Target, a globin from Acidithiobacillales: MEQVSPPKRRLEPLCEKITLPVIRAVVDDFYNRIQHHPTLAEPFSIVQDWELHKDRLVHYWWTVSGGLPYKDYRYALGDKHAPLGITHSLVDDWLALFHETMLDHMDADMARRWHGMAAGIGESLRLMFAPR

Starting binder, a 124-residue nanobody (VHH): EVQLVESGGGVVQPGRSLRLSCAASGFTFEYFIDHWVRQAPGKGLEWIGYIDIDGFINYNPSLKSLVTISRDDSTNTLYLQMNSLRAEDTAIYYCARFTPIWDDDGGFHYKGSWGKGTLVTVSS

The predicted pose of the binder on its target:
Amino acid sequence: MEQVSPPKRRLEPLCEKITLPVIRAVVDDFYNRIQHHPTLAEPFSIVQDWELHKDRLVHYWWTVSGGLPYKDYRYALGDKHAPLGITHSLVDDWLALFHETMLDHMDADMARRWHGMAAGIGESLRLMFAPR
Amino acid sequence: EVQLVESGGGVVQPGRSLRLSCAASGFTFEYFIDHWVRQAPGKGLEWIGYIDIDGFINYNPSLKSLVTISRDDSTNTLYLQMNSLRAEDTAIYYCARFTPIWDDDGGFHYKGSWGKGTLVTVSS
């Protein structure tokens, strides 16, 4: 029997470089900016409890970037985005605003790394919901 | 580099069931999301569902009653079970693995690896 294991992550997890407080600051700032954004504000107007939404997203980005879970909640990417009416242009706008927000809280190298991960999530959202 | 190979396609009669397989090989970071997607003749891509690294599954609501996604981590194989097949289920079926990737420069990139697809034809 030939054993094949995927290699462990060799680089320090991104969450350890960014840190949880900075992830929290970015998520808070990002969702404040969303509420005033010309194309993103309307789809997100259905959010009822912004503080709970932000808290869940902080945990999401912490775990996706390599952090140990600290909540029992698992963010369901598909279920949470179904009511938003996702389009390719909304994903583009979302990624651009997220990147701009990251740049105000961290150096460009770390922002690029986090933005790359977010772009991957964006591709999954396009597959799930965008019609083209 | 991740490589994905779909199998199990073919011609089936309406009302029958079919299970597709997607064998993944090559290097994968610990974090990934596996998707099933299909493309009917002359149509765009239609997302079927995903299974993430923790085994959480989500489906396209319009297909949820017709399909079941699973993964065998010991063989690194993704499955799509389809039941009560109809002519409109005729399509090329793809699997895709979406992963963040570290490169040698310390950069962090997105990469989607796609199989070449397997054709399912539902015909009486």

The modelled site centred on the target helix running from Arg112 to Met128. Beside it lay the target's helical Val64 and its Arg74 to Asp79 loop, with residues near both chain ends completing the surface. Numbering is sequential along each chain and follows no antibody scheme.

All structures and binding effects described here were predicted by a model, and none is an experimental result. Each mutant was made from, and compared with, the best design at that point, called the reference. The first reference was the starting nanobody, which could not be placed on the target with confidence.

Tyr50→Ala, in the binder's CDR2, scored below the reference. The mutation cut a large aromatic side chain down to a methyl group, but neither design had a reliable pose, so contacts could not explain the result.

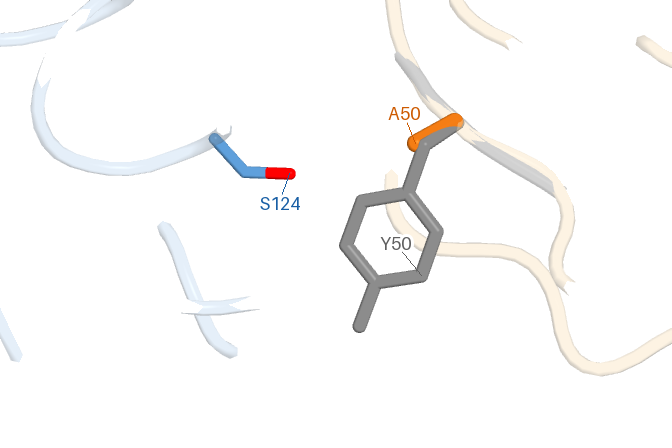
Tyr50→Ala near target Ser124, with the old binder laid onto the new pose, the old side chain in gray, the new one in orange and the target residue in blue. Dashes in these pictures mark polar contacts in a single prediction; some don't hold up in repeat predictions, and the text doesn't count them.

His35→Ser, in CDR1, lowered predicted affinity. Serine kept a polar group at the position while giving up the ring. Placement on the target remained uncertain, leaving no particular interaction to blame.

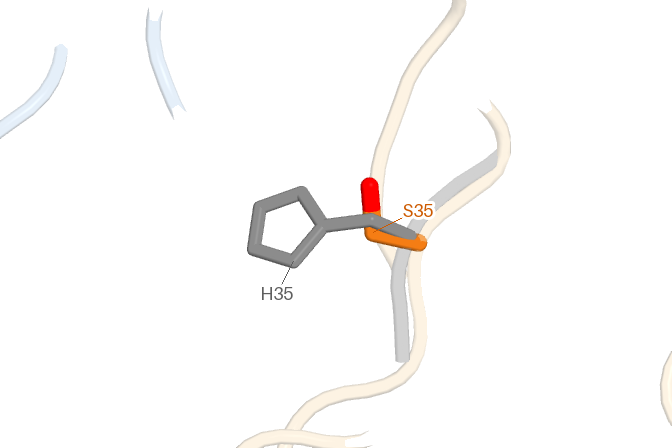
His35→Ser, with the old binder laid onto the new pose and no target residue close enough to be drawn.

With Pro100→Ile in CDR3, predicted affinity was far higher. The nanobody now took up a well-defined pose, in which Ile100 lay against target Met117, Gly120 and Ile121. A glycine leaves a hollow on a helix surface, and a branched hydrophobic side chain plausibly suited this one, with its nonpolar rim. Removing proline may also have let the loop change shape. This mutant became the reference.

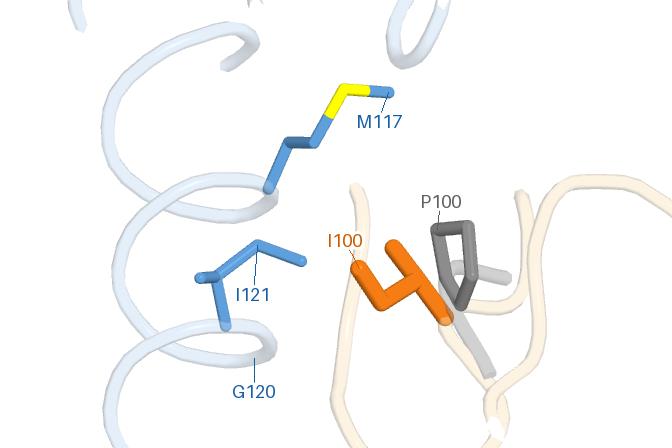
Pro100→Ile with target Met117, Gly120 and Ile121.

The CDR1 mutant Tyr31→Phe scored below the new reference. Both rings touched target Val64 and Ile121, but elsewhere binder Asp54 lost its contact with target Arg74. Since the two side chains differ only by a hydroxyl, that group appeared to contribute something, although the ring's own contacts did not show what.

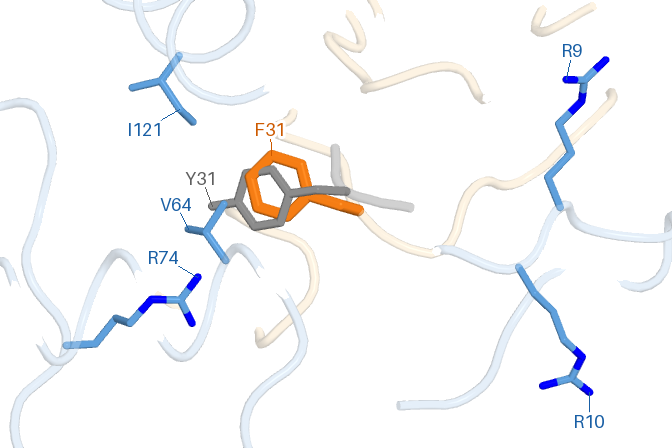
Tyr31→Phe with target Arg9, Arg10, Val64, Arg74 and Ile121.

Tyr50→Val gave far lower predicted affinity. In the reference, this CDR2 tyrosine hydrogen-bonded to the backbone of target Leu77 and rested against both Leu77 and Met128. The mutant could no longer be docked with confidence. Valine, like alanine, has neither the reach nor the hydroxyl, which may be why both fared worse than tyrosine.

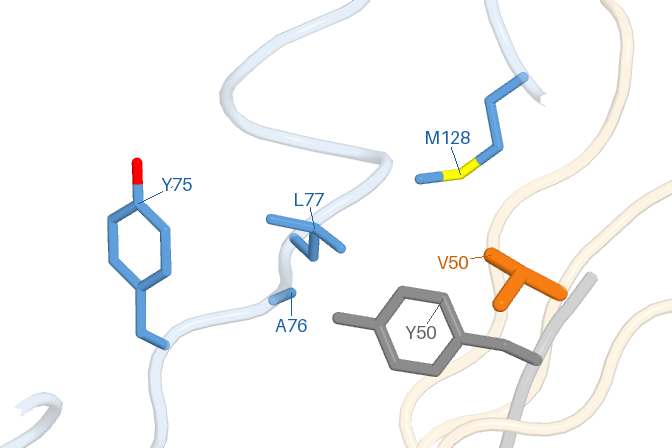
Tyr50→Val with target Tyr75, Ala76, Leu77 and Met128.

Predicted affinity was lower for Asn58→Leu in CDR2. The asparagine had contacted target Ala76 and Gly78 and made a hydrogen bond to the Gly78 backbone. Leucine, similar in size but nonpolar, kept only the Ala76 contact. The pose also moved, and binder Asp54 came away from target Arg74, so the missing hydrogen bond may have been only part of the cost.

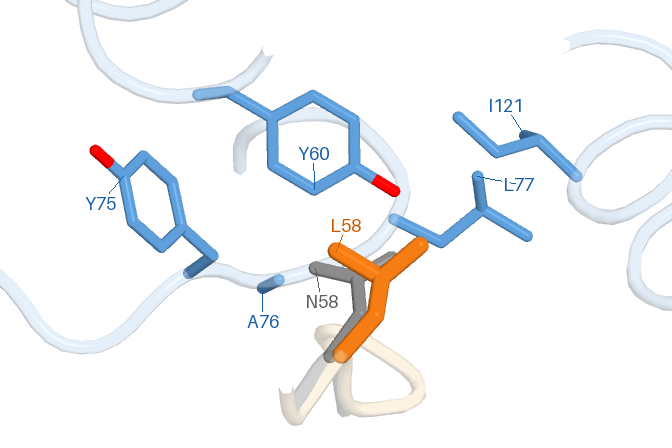
Asn58→Leu near target Tyr75, Ala76 and Leu77, with the old binder laid onto the new pose.

Phe98→Ile, in CDR3, scored above the reference. Phenylalanine had lain across target Glu123, Ser124 and Leu127, whereas isoleucine sat against Gly120 and Glu123. Binder Tyr110 gained a contact with target Ala119 and a hydrogen bond to Glu123, and binder Leu45 reached target Pro131, although binder Asp54 lost target Arg74. The smaller side chain may have let CDR3 settle more closely on the helix. Ile98 was carried forward with Ile100.

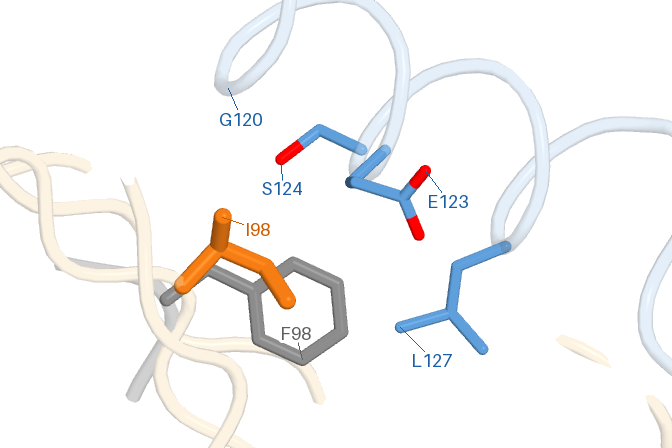
Phe98→Ile with target Gly120, Glu123, Ser124 and Leu127.

His35→Gln scored far below the reference. The histidine had hydrogen-bonded to target Ser124 while packing against Ser124, Leu127 and Met128, and without it there was no dependable pose. Glutamine can also form hydrogen bonds, as can the serine tried earlier, so the shape and rigidity of the ring probably mattered as well as its polarity.

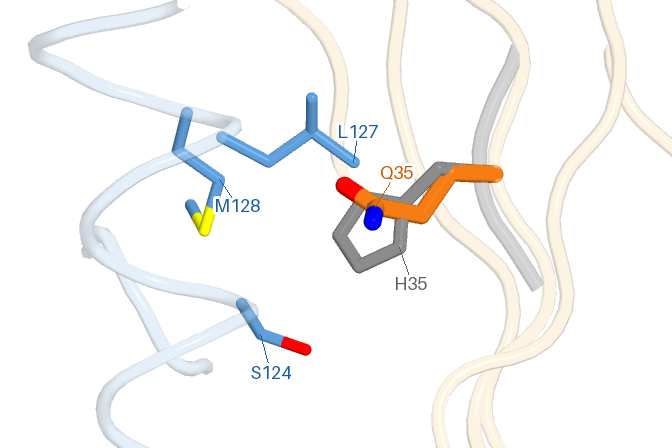
His35→Gln with target Ser124, Leu127 and Met128, the mutant laid onto the earlier design's pose.

Phe56→Val, in CDR2, raised predicted affinity. Phenylalanine had touched only target Arg74, while valine touched both Arg74 and Ala76. The binder repositioned, bringing its Ile100 onto target Val64 and its Trp102 onto target Pro13, with a new hydrogen bond from the tryptophan to the Val64 backbone. In exchange, binder Glu30, His35 and Leu45 lost contact with target Arg10, Met128 and Pro131, respectively. The benefit may therefore have come as much from reseating CDR3 as from the valine's own packing. The reference now carried Val56, Ile98 and Ile100.

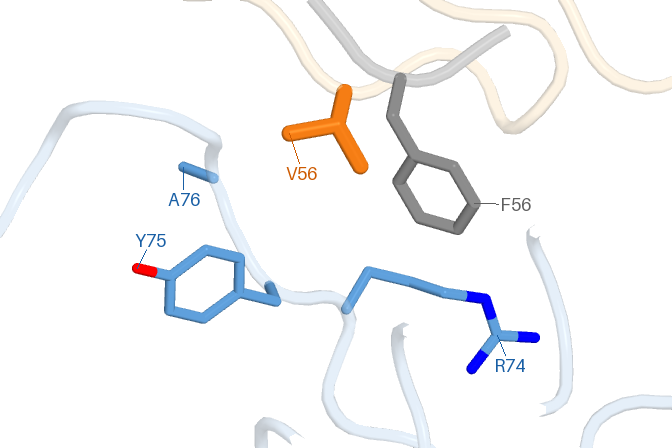
Phe56→Val with target Arg74, Tyr75 and Ala76.

For Tyr31→Ile, predicted affinity was far lower. Isoleucine kept the tyrosine's contact with target Val64, but the pose changed. Binder Ile100 lost target Val64 and Ile121, and binder Asn58 lost a hydrogen bond to the target's Leu77 backbone. New contacts from binder Asn58, Trp102 and Phe108 to target Gly78, Leu11 and Gly116, respectively, did not compensate. Merely touching Val64 was apparently not enough at this position.

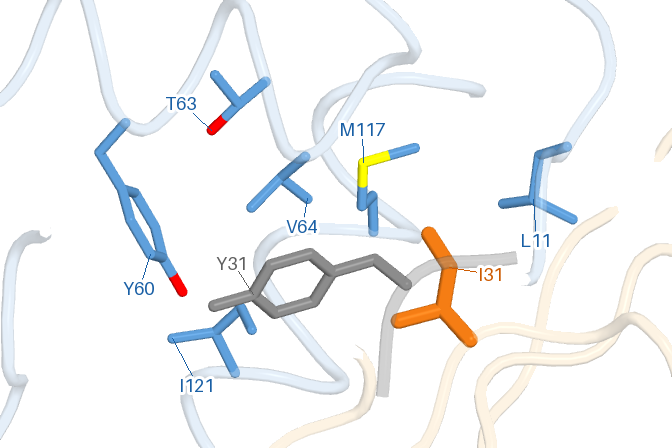
Tyr31→Ile with target Leu11, Tyr60, Thr63, Val64, Met117 and Ile121.

Tyr31→Asn scored far below the reference. Where tyrosine had packed against target Val64, the short amide only grazed Val64 and Arg9. CDR3 suffered too: its Ile100 left target Val64, its Trp102 lost the hydrogen bond to that residue's backbone, and its Asp104 lost a salt bridge to target Arg112. This suggested that the tyrosine helped to hold CDR3 in place.

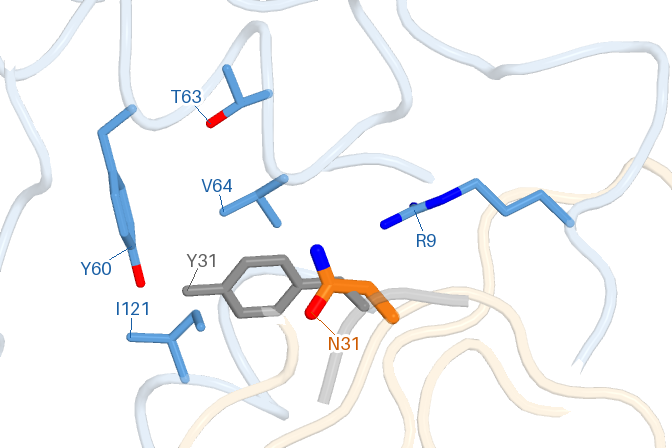
Tyr31→Asn with target Arg9, Tyr60, Thr63, Val64 and Ile121.

Asn58→Leu, repeated on the current reference, left predicted affinity about the same. Here the asparagine hydrogen-bonded to the backbone of target Leu77, and leucine exchanged that bond for packing against target Asp79. The trade seemed roughly even, unlike the earlier one, so the effect of this mutation depended on its background. The reference kept Asn58.

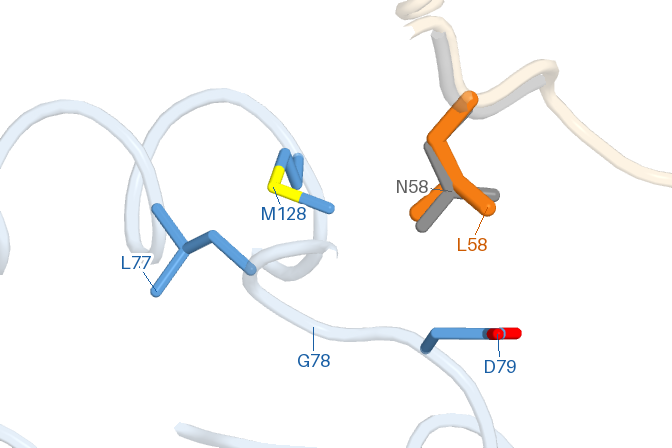
Asn58→Leu with target Leu77, Gly78, Asp79 and Met128.

Tyr31→Trp lowered predicted affinity by a large margin. The bigger ring retained target Val64 and added Met117, but the binder moved. Its Ile98, Trp102 and Phe108 gained contacts with target Glu123, Met117 and Gly116, respectively. Meanwhile its Ile100 lost target Val64, and its Trp102 lost both target Pro13 and the bond to the Val64 backbone. The extra bulk probably displaced CDR3, and neither a larger nor a smaller side chain had matched tyrosine.

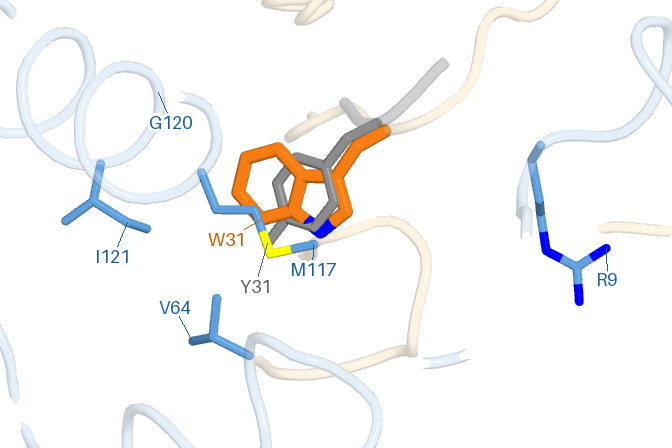
Tyr31→Trp with target Arg9, Val64, Met117, Gly120 and Ile121, the old binder laid onto the new pose.

The CDR1 mutant Ile33→Phe scored far below the reference. Isoleucine had only brushed target Tyr60, Leu77, Ile121 and Ser124, and phenylalanine made fuller contact with Leu77, Ile121 and Ser124. However, the pose altered, separating binder Ile98, Ile100 and Trp102 from target Gly120, Val64 and Pro13, respectively. What looked like spare room was probably too small for a ring.

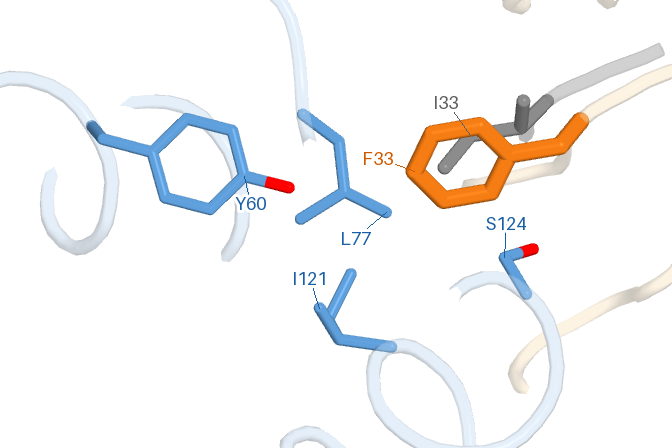
Ile33→Phe with target Tyr60, Leu77, Ile121 and Ser124.

His109→Trp, in CDR3, scored about level with the reference. Histidine had hydrogen-bonded to target Arg112 and lain against Arg113, Gly116 and Met117. Tryptophan packed against Arg112, Arg113 and Gly116 without the hydrogen bond. Its broad face against the target's arginines may have offset what was lost. His109 was retained.

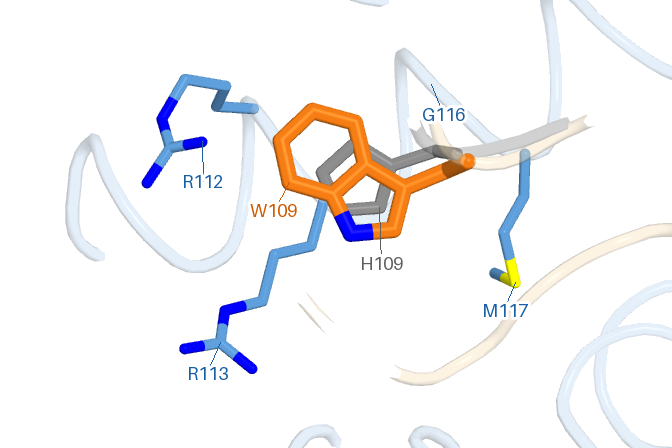
His109→Trp with target Arg112, Arg113, Gly116 and Met117.

With Asp52→Gly in CDR2, predicted affinity was far lower. Neither residue made a persistent contact with the target, so direct interactions did not explain the drop. The binder shifted, with its Val56 losing target Arg74 and its Ile100 losing target Val64 and Ile121, although its Trp102 gained target Met117 and its Tyr110 a hydrogen bond to target Glu123. The aspartate may have supported a loop shape that flexible glycine could not maintain.

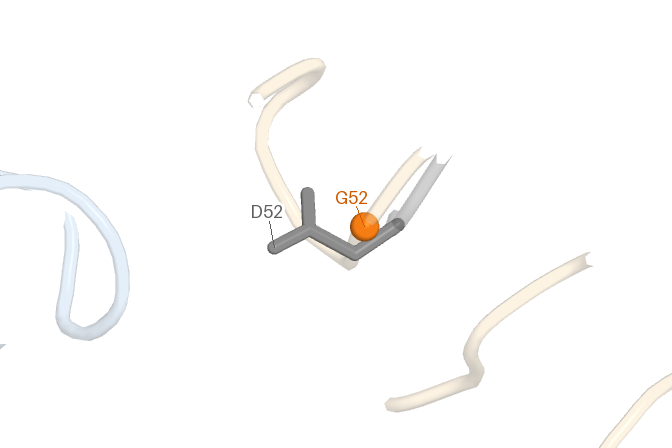
Asp52→Gly, with the old binder laid onto the new pose and no target residue near enough to be shown.

Asn58→Thr scored far below the reference. Threonine touched target Gly78 but lacked the asparagine's hydrogen bond to the Leu77 backbone. As the pose moved, binder Tyr50 lost its own bond to that backbone, and binder Tyr31 and Val37 left target Val64 and Leu127. Binder Tyr31, Ile33 and Tyr50 instead gained target Leu11, Ile121 and Ser124, respectively. Because leucine had been tolerated on this same reference, the damage more likely arose from the wider rearrangement, perhaps prompted by threonine's branching near the backbone, than from losing the asparagine's bond alone.

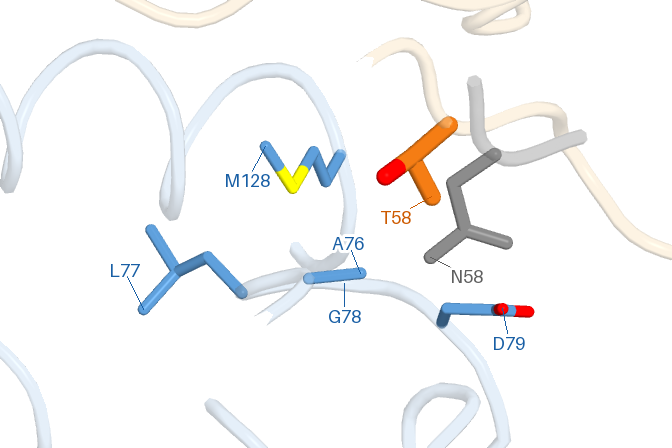
Asn58→Thr with target Ala76, Leu77, Gly78, Asp79 and Met128.

The best design overall combined Phe56→Val, Phe98→Ile and Pro100→Ile. Its predicted affinity was far higher than that of the starting nanobody, and its interface was modelled with confidence.

Final binder: EVQLVESGGGVVQPGRSLRLSCAASGFTFEYFIDHWVRQAPGKGLEWIGYIDIDGVINYNPSLKSLVTISRDDSTNTLYLQMNSLRAEDTAIYYCARITIIWDDDGGFHYKGSWGKGTLVTVSS

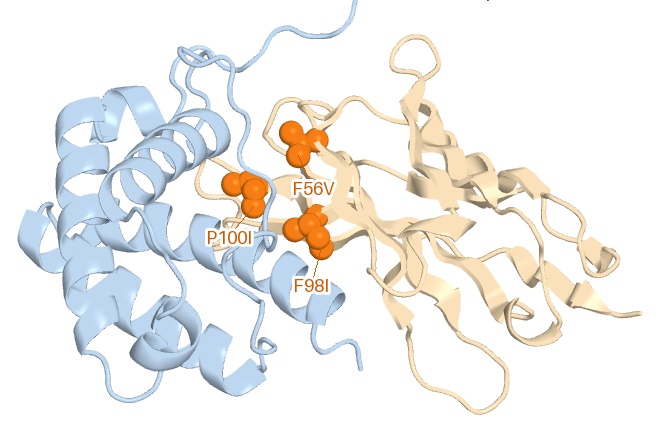
The whole final complex, with the target in pale blue, the binder in pale orange and the side chains that differ from the start as orange spheres.

Against this target, the predictions favored compact, branched hydrophobic side chains around target Gly120. Binder Ile100 bridged target Val64, Met117, Gly120 and Ile121, with binder Ile98 alongside. The rest of CDR3 extended the interface: Trp102 bonded to the target's Val64 backbone, acidic Asp104 paired with target Arg112, Tyr110 covered target Ala119, Gly120 and Glu123, and either histidine or tryptophan served at position 109. Binder framework residues Val37, Trp47 and Trp114 gave target Leu127 a hydrophobic surround.

In the other binder loops, the predictions favored tyrosine at 31 against target Val64, histidine at 35 bonded to target Ser124, and tyrosine at 50 bonded to the target's Leu77 backbone. Valine was preferred to phenylalanine at 56. Asparagine suited 58, where leucine matched it only in the later background.

The changes to avoid, by these predictions, were phenylalanine at binder positions 33, 56 or 98, proline at 100, glycine at 52, threonine at 58, and every replacement tried for Tyr31, His35 and Tyr50. New contacts did not rescue predicted affinity in any mutant that pulled binder Ile100 away from target Val64.